Side-chain changes in a minibinder modelled against SdhE

The starting design was an 83-residue helical minibinder that lay with its first two helices against the FAD assembly factor SdhE from Alphaproteobacteria. All structures and binding effects described here are model predictions, and experiments might show something different.

Target sequence: MTGLEGTSAGLDVRRKRNLYRAWHRGMREMDLLMGPFAEARLGDMSEEELDQFEALLDIPDQDLFSYITGTKEMPEDVRLPIYDTLLAFHGDLLKRG

Starting design: MSEKEKFKRAEYIVKHIAILEIKYVAKENGLSDEAIKELKQFVEEQVVKIFKEFGVSDEEYREAYKRIIEEFEKEVKKAKEEQ

In silico complex, binder last:
Amino acid sequence: MTGLEGTSAGLDVRRKRNLYRAWHRGMREMDLLMGPFAEARLGDMSEEELDQFEALLDIPDQDLFSYITGTKEMPEDVRLPIYDTLLAFHGDLLKRG
Amino acid sequence: MSEKEKFKRAEYIVKHIAILEIKYVAKENGLSDEAIKELKQFVEEQVVKIFKEFGVSDEEYREAYKRIIEEFEKEVKKAKEEQ
């Protein structure tokens, strides 16, 4: 009877595609970081934020994970505002020491 | 970022990923003994992988491992009580 509602319900095609991409990274750690964030935020992202999120998804997983853990520095000229939002979603990873 | 700050951040990330995995598995299928064993193995692999990057002493490794596993077991217990 019911059960057609999910986190992707009511999302447009672009947002649905990005939700799929967020959960299907090929690296489990990145699935767990990107998937829940996308589920929580994709519906409320502006077009500008979607552009940034898609750029974030294009970063190779190995590099992005290294930036998140701090083993590699993210180049400042490619740092995206949405990346800081991702860190804040997971408890402000940038400021935890 | 200092090496100590990077190490603490990495430890936090391993703990955070472990918690997310526990919640996801519990939501999807529940936490069988087999699922918990696989989750712990995943966490242990992440500890080895990440701390290899930092070149820490055996003592620092053992203490970080202990903190991470304690948090893992605490979160498993919490998740089981909520089912």

On the binder's first helix, Ile13, Ile17 and Leu20 covered a largely hydrophobic stretch of the target that included Leu32, Leu33, Phe65 and Ile68. Around them, binder Arg9 and Tyr12 made hydrogen bonds to the target backbone, His16 bonded to target His90, Glu21 formed a salt bridge with target Arg28, and Tyr24 rested on target Trp23. From the second helix, Gln46 and Lys49 engaged target Glu29. Each mutant was made from the working design, meaning the best one up to that point, and was compared with it.

The I13E change was predicted to weaken affinity for the target greatly. Binder Ile13 had nestled among target Phe65, Ile68, Thr69 and Leu93, and with glutamate there the mutant could not be placed on the target with confidence. A carboxylate in such nonpolar surroundings would lose its water without gaining a countercharge, which probably explains the result.

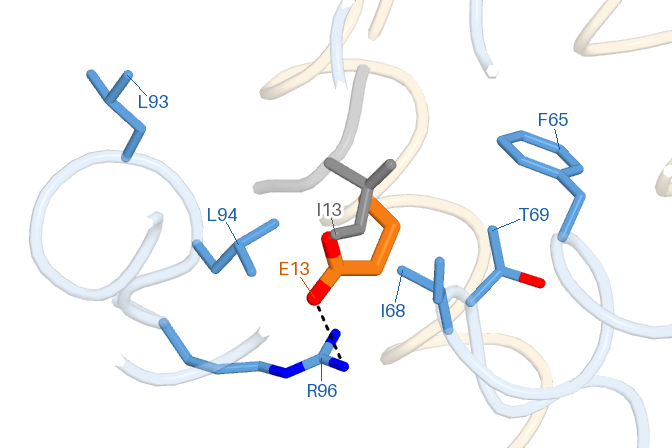
The I13E change beside target Phe65, Ile68, Thr69 and Leu93, with the old side chain in gray, the new one in orange and target residues in blue. Throughout, dashed lines are the polar contacts of just the one model drawn; only those that persist from model to model count as bonds in the text.

According to the prediction, the R9L mutant bound about as well as the working design. Binder Arg9 had bonded to the backbone of target Ile68 and Leu93 and lain against Thr69, Leu93 and Leu94, whereas leucine only grazed Ile68 and Thr69. The arginine's contacts apparently added little net stability, perhaps because water competes well for exposed hydrogen bonds. Arg9 was retained.

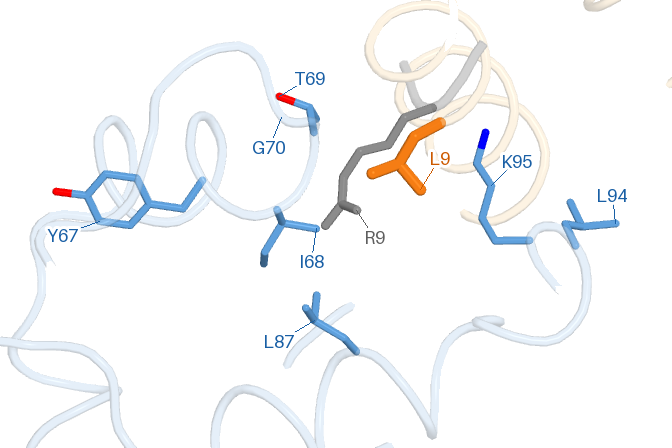
The R9L change near target Ile68, Thr69 and Leu94.

In the model, K6E weakened the interface. Binder Lys6 had rested on target Gly70, while glutamate only brushed Thr69 and Gly70, and a new contact between binder Glu53 and target Thr71 did not compensate. The negative charge may have been unwelcome near target Glu73. The change was dropped.

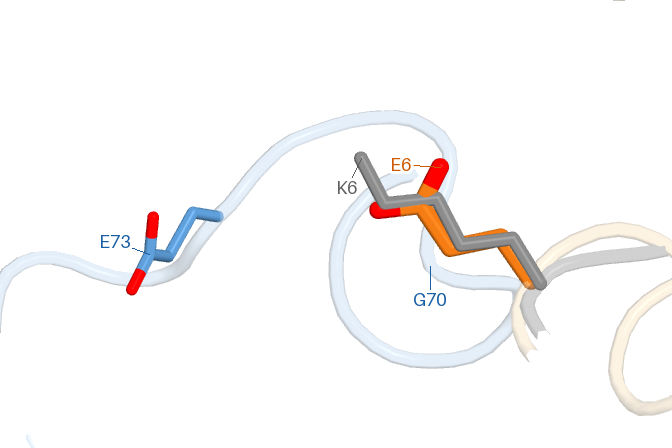
The K6E change near target Gly70 and Glu73.

A different change at that position, K6S, left predicted affinity essentially as it was. Serine replaced the lysine's packing with a hydrogen bond to the backbone of target Gly70. Since a small neutral residue served equally well, the glutamate had more likely suffered from its own charge than from the loss of lysine. The working design kept Lys6.

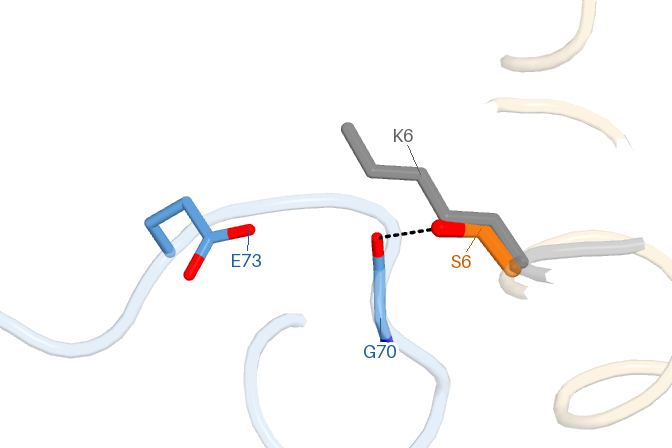
The K6S change near target Gly70 and Glu73.

The mutant combining I13E, I17V and E21Q was predicted to bind far worse than the working design. Besides altering position 13, it shortened binder Ile17, which had lain against target Glu29, Leu33 and Phe65, and removed the charge that paired binder Glu21 with target Arg28. No reliable binding arrangement emerged. I13E alone had done as much, so the other two changes could not be judged.

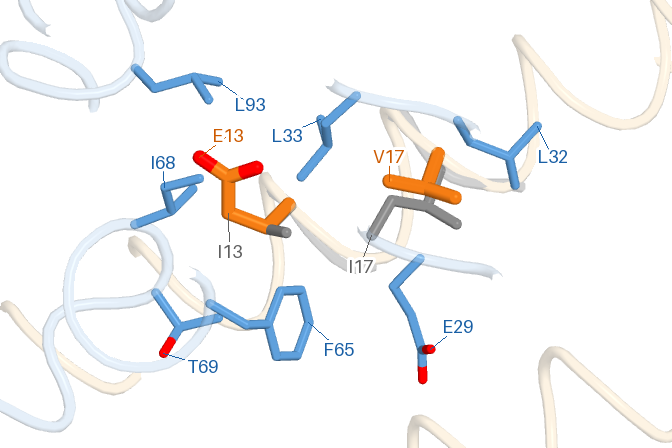
The I17V and I13E changes laid onto the earlier design's pose, with target Glu29, Leu33, Phe65 and Ile68.

Modelling indicated that I17K weakened the interface severely. Binder Ile17 had packed between target Glu29, Leu33 and Phe65, and the lysine mutant had no dependable placement. Although Glu29 offered an opposite charge, the site seemed to need a hydrophobic side chain more than a possible salt bridge.

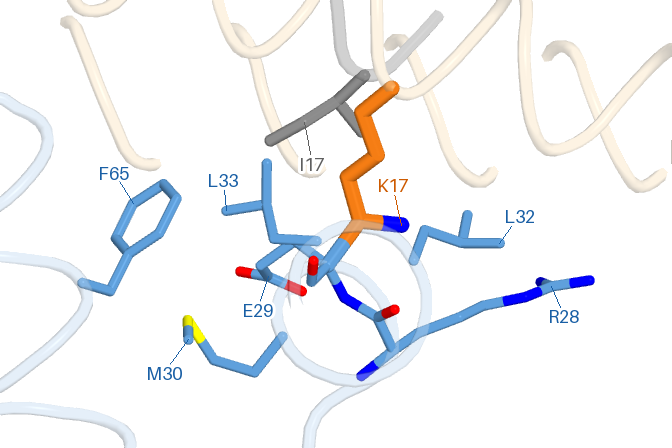
The I17K change among target Glu29, Leu32, Leu33 and Phe65.

Together, R9K, Q46F and K49Y lowered predicted affinity. Binder Lys9 kept the backbone bond to target Ile68 but lost the one to Leu93. Phe46 packed against target Glu29 and Phe65 but could not make the glutamine's hydrogen bond, and Tyr49 gave up the salt bridge with Glu29 for no lasting contact. Because position 9 had tolerated leucine, stripping Glu29 of its polar partners was the likelier cause, though neither of those changes was tried alone.

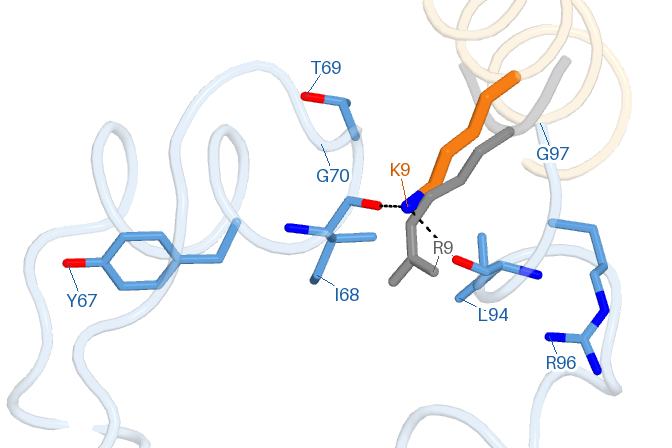
The R9K change near target Ile68, Thr69 and Leu94.

The Y65R mutant was computed to bind better than the working design. Binder position 65 lay on the third helix and made no persistent contact with the target as either tyrosine or arginine. Binder Glu21 gained packing against target Arg28, but the contacts did not really explain the improvement. This mutant became the working design.

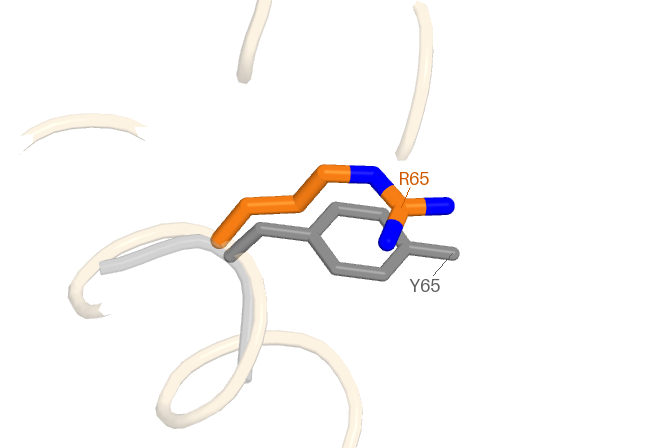
The Y65R change on the binder, with no target residue close enough to be drawn.

The combination of K4E, I13F and Y24R weakened the modelled interface. Binder position 4 stayed clear of the target. Phe13 reached target Leu33 and Phe65 in addition to Ile68 and Thr69, though it lost Leu93, and neighbouring Ile17 shifted from Phe65 to Leu33. Binder Arg24 abandoned the tyrosine's contact with target Trp23 and came close to the positive charge of target Arg28. Repulsion was a plausible cause, but this mutant could not separate the three changes, and none was kept.

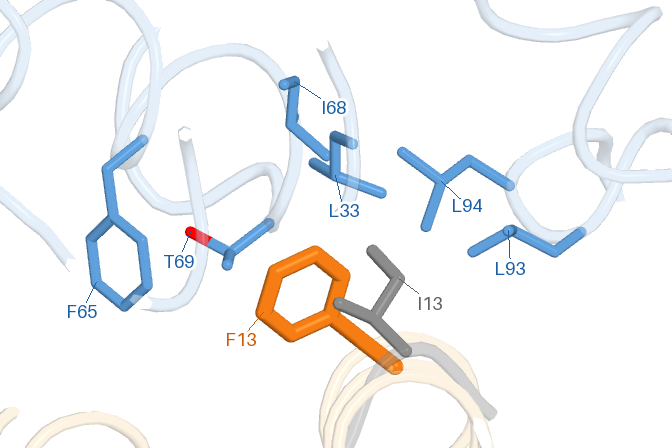
The I13F change among target Leu33, Phe65, Ile68 and Thr69.

Introducing Y12K, S57N and V76L together improved predicted affinity. Binder Tyr12 had bonded to the backbone of target His90 and packed against Leu93, whereas Lys12 held no stable contact in this model. Binder positions 57, in a loop, and 76, on the third helix, were out of contact before and after. Elsewhere, binder Lys6 settled on target Gly70 and Ile17 on Leu33, while Arg9 left Leu94 and Gln46 lost its bond to Glu29. These shifts gave no clear explanation, and no single change could be credited. All three were carried forward.

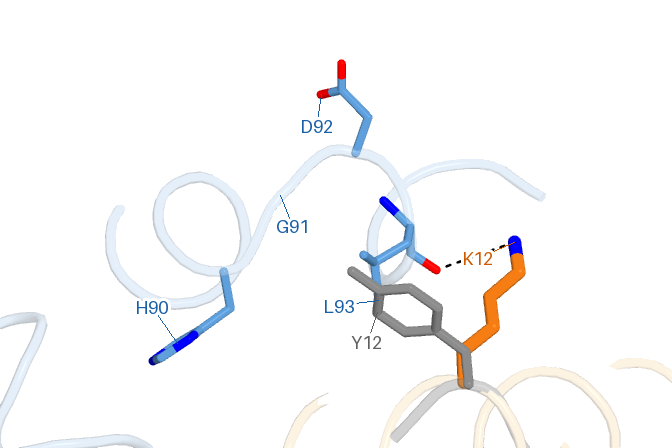
The Y12K change near target His90 and Leu93.

With Y24R alone, the prediction was for poorer binding than that of the working design. Binder Tyr24 had lain against target Trp23 and Pro36. Arginine touched target Leu32 instead and again approached Arg28, while binder Ile17 lost its hold on Leu33. Exchanging aromatic packing for like-charge repulsion probably caused the decline, and may also have burdened the earlier mutant that contained this change.

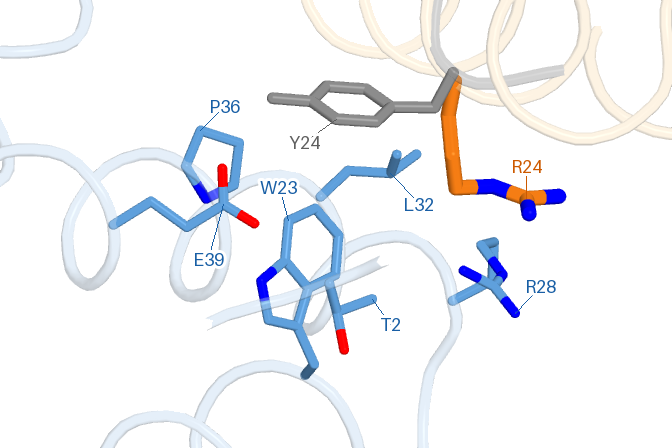
The Y24R change near target Trp23, Arg28, Leu32 and Pro36.

In the model, H16S, L20V and E28Q jointly weakened the interface. Binder Ser16 preserved the hydrogen bond and packing with target His90, Val20 kept target Leu32 and added Pro36, and binder position 28 remained out of contact. Binder Arg9 found new partners in target Tyr67, Tyr83 and Leu87, while Tyr24 lost Pro36. The smaller side chains may have filled the interface less well, but the contacts left the cause unclear. The mutant was set aside.

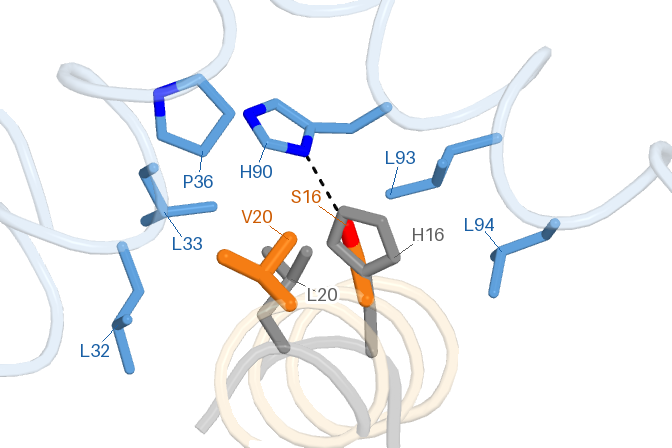
The H16S and L20V changes near target Leu32, Pro36 and His90.

The I50K change reduced predicted affinity. Binder Ile50, on the second helix, had packed against target Phe65, whereas lysine turned to Thr69 and Thr71 and hydrogen-bonded to both. Binder Ile13 picked up Phe65, and Gln46 regained its bond to target Glu29. Even so, the added polar contacts apparently did not repay the cost of replacing a hydrophobic side chain beside Phe65 with a charged one. Ile50 stayed.

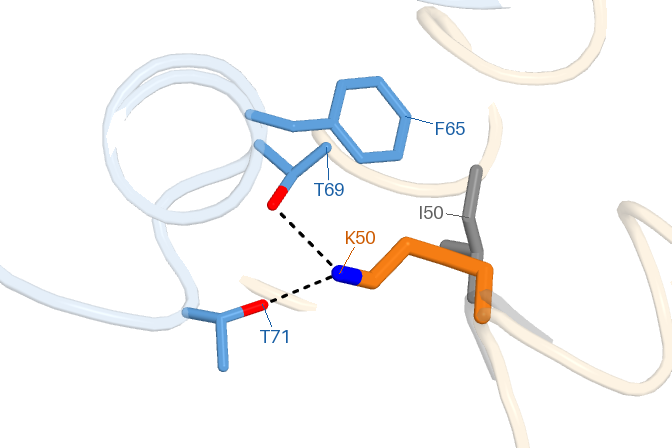
The I50K change near target Phe65, Thr69 and Thr71.

The mutant carrying only I13F was predicted to bind better than the working design. In this background binder Ile13 touched just target Ile68 and Thr69, and the larger ring extended to Leu33 and Phe65 as well. Binder Arg9 moved its backbone bond from target Ile68 to Thr69, Tyr24 gained Arg28, Gln46 bonded to Glu29, and Lys6 left Gly70. Fuller coverage of the hydrophobic patch was the likely benefit, consistent with the patch's intolerance of glutamate. The earlier mutant containing Phe13 had therefore probably been held back by its other changes, although its background also differed. I13F joined the working design.

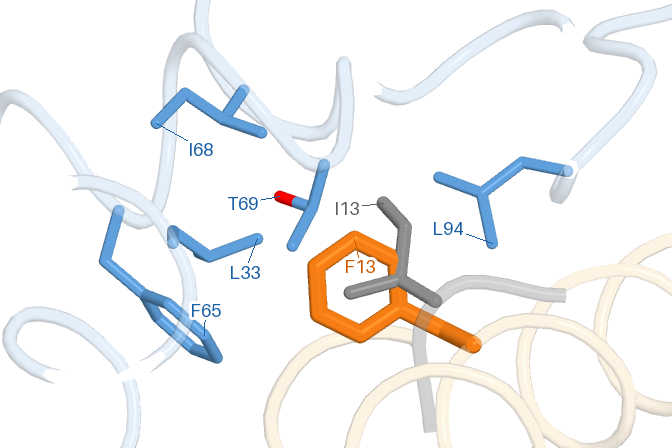
The I13F change against target Leu33, Phe65, Ile68 and Thr69.

R62V left the modelled interface about as strong as before. Neither arginine nor valine at this position on the binder's third helix made sustained contact with the target, which fitted the lack of effect. Binder Arg62 was retained.

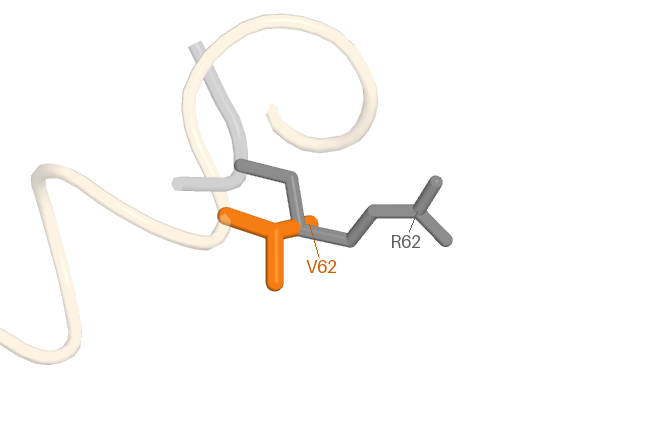
The R62V change on the binder, with no target residue near enough to be shown.

The K27E change lowered predicted affinity. Binder Lys27, on the first helix, had only skirted target Thr7 and Glu39, and glutamate made no regular contact. Elsewhere, binder Phe13 lost target Thr69, Arg9 lost its bond to that residue, and Ile17 lost Leu33, despite some new packing by Lys6, Arg9 and Ala10. Reversing the charge near Glu39 may have turned a weak attraction into repulsion. The change was not kept.

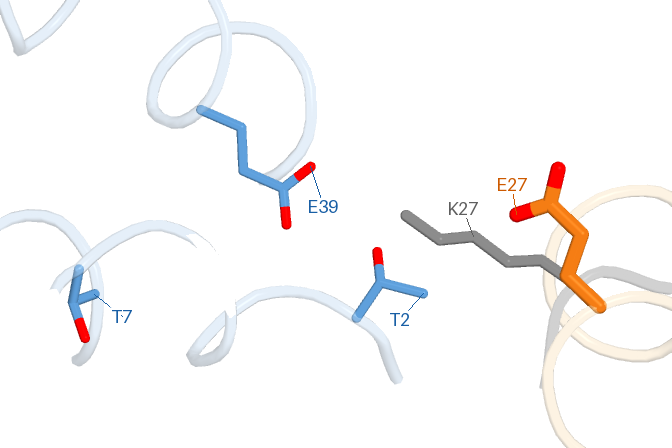
The K27E change near target Thr7 and Glu39.

The best design overall carried Y12K, I13F, S57N, Y65R and V76L. It was predicted to bind far better than the starting design, with a confidently modelled interface. In this complex binder Lys12 did reach the target, bonding to the backbone of Leu94 and Lys95, and binder Glu53 hydrogen-bonded to target Gln62, Ser66, Thr69 and Thr71.

Final design: MSEKEKFKRAEKFVKHIAILEIKYVAKENGLSDEAIKELKQFVEEQVVKIFKEFGVNDEEYREARKRIIEEFEKELKKAKEEQ

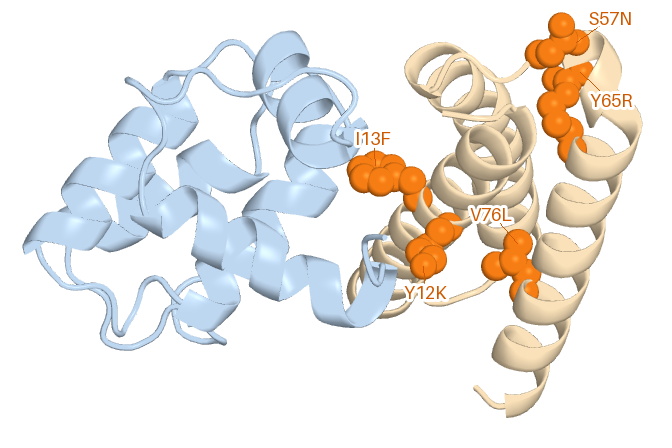
The whole final complex, with the target in pale blue, the binder in pale orange and the side chains that differ from the start as orange spheres.

Taken together, the predictions favored a binder that covers the target's Leu33, Phe65 and Ile68 with hydrophobic side chains. Binder position 13 did best with phenylalanine, and positions 17 and 50 preferred isoleucine to lysine. At position 24, tyrosine against target Trp23 was favored over a positive charge beside Arg28. The best design also kept binder Leu20 on target Leu32, His16 on His90, Glu21 paired with Arg28, and Gln46 and Lys49 as polar partners for Glu29, although these were changed only in combinations. Binder positions 9 and 62 tolerated nonpolar replacements, and position 6 accepted serine. The predictions argued against glutamate at binder positions 6 and 27, near acidic target residues, and most strongly against charge at positions 13 and 17, in the hydrophobic centre of the interface.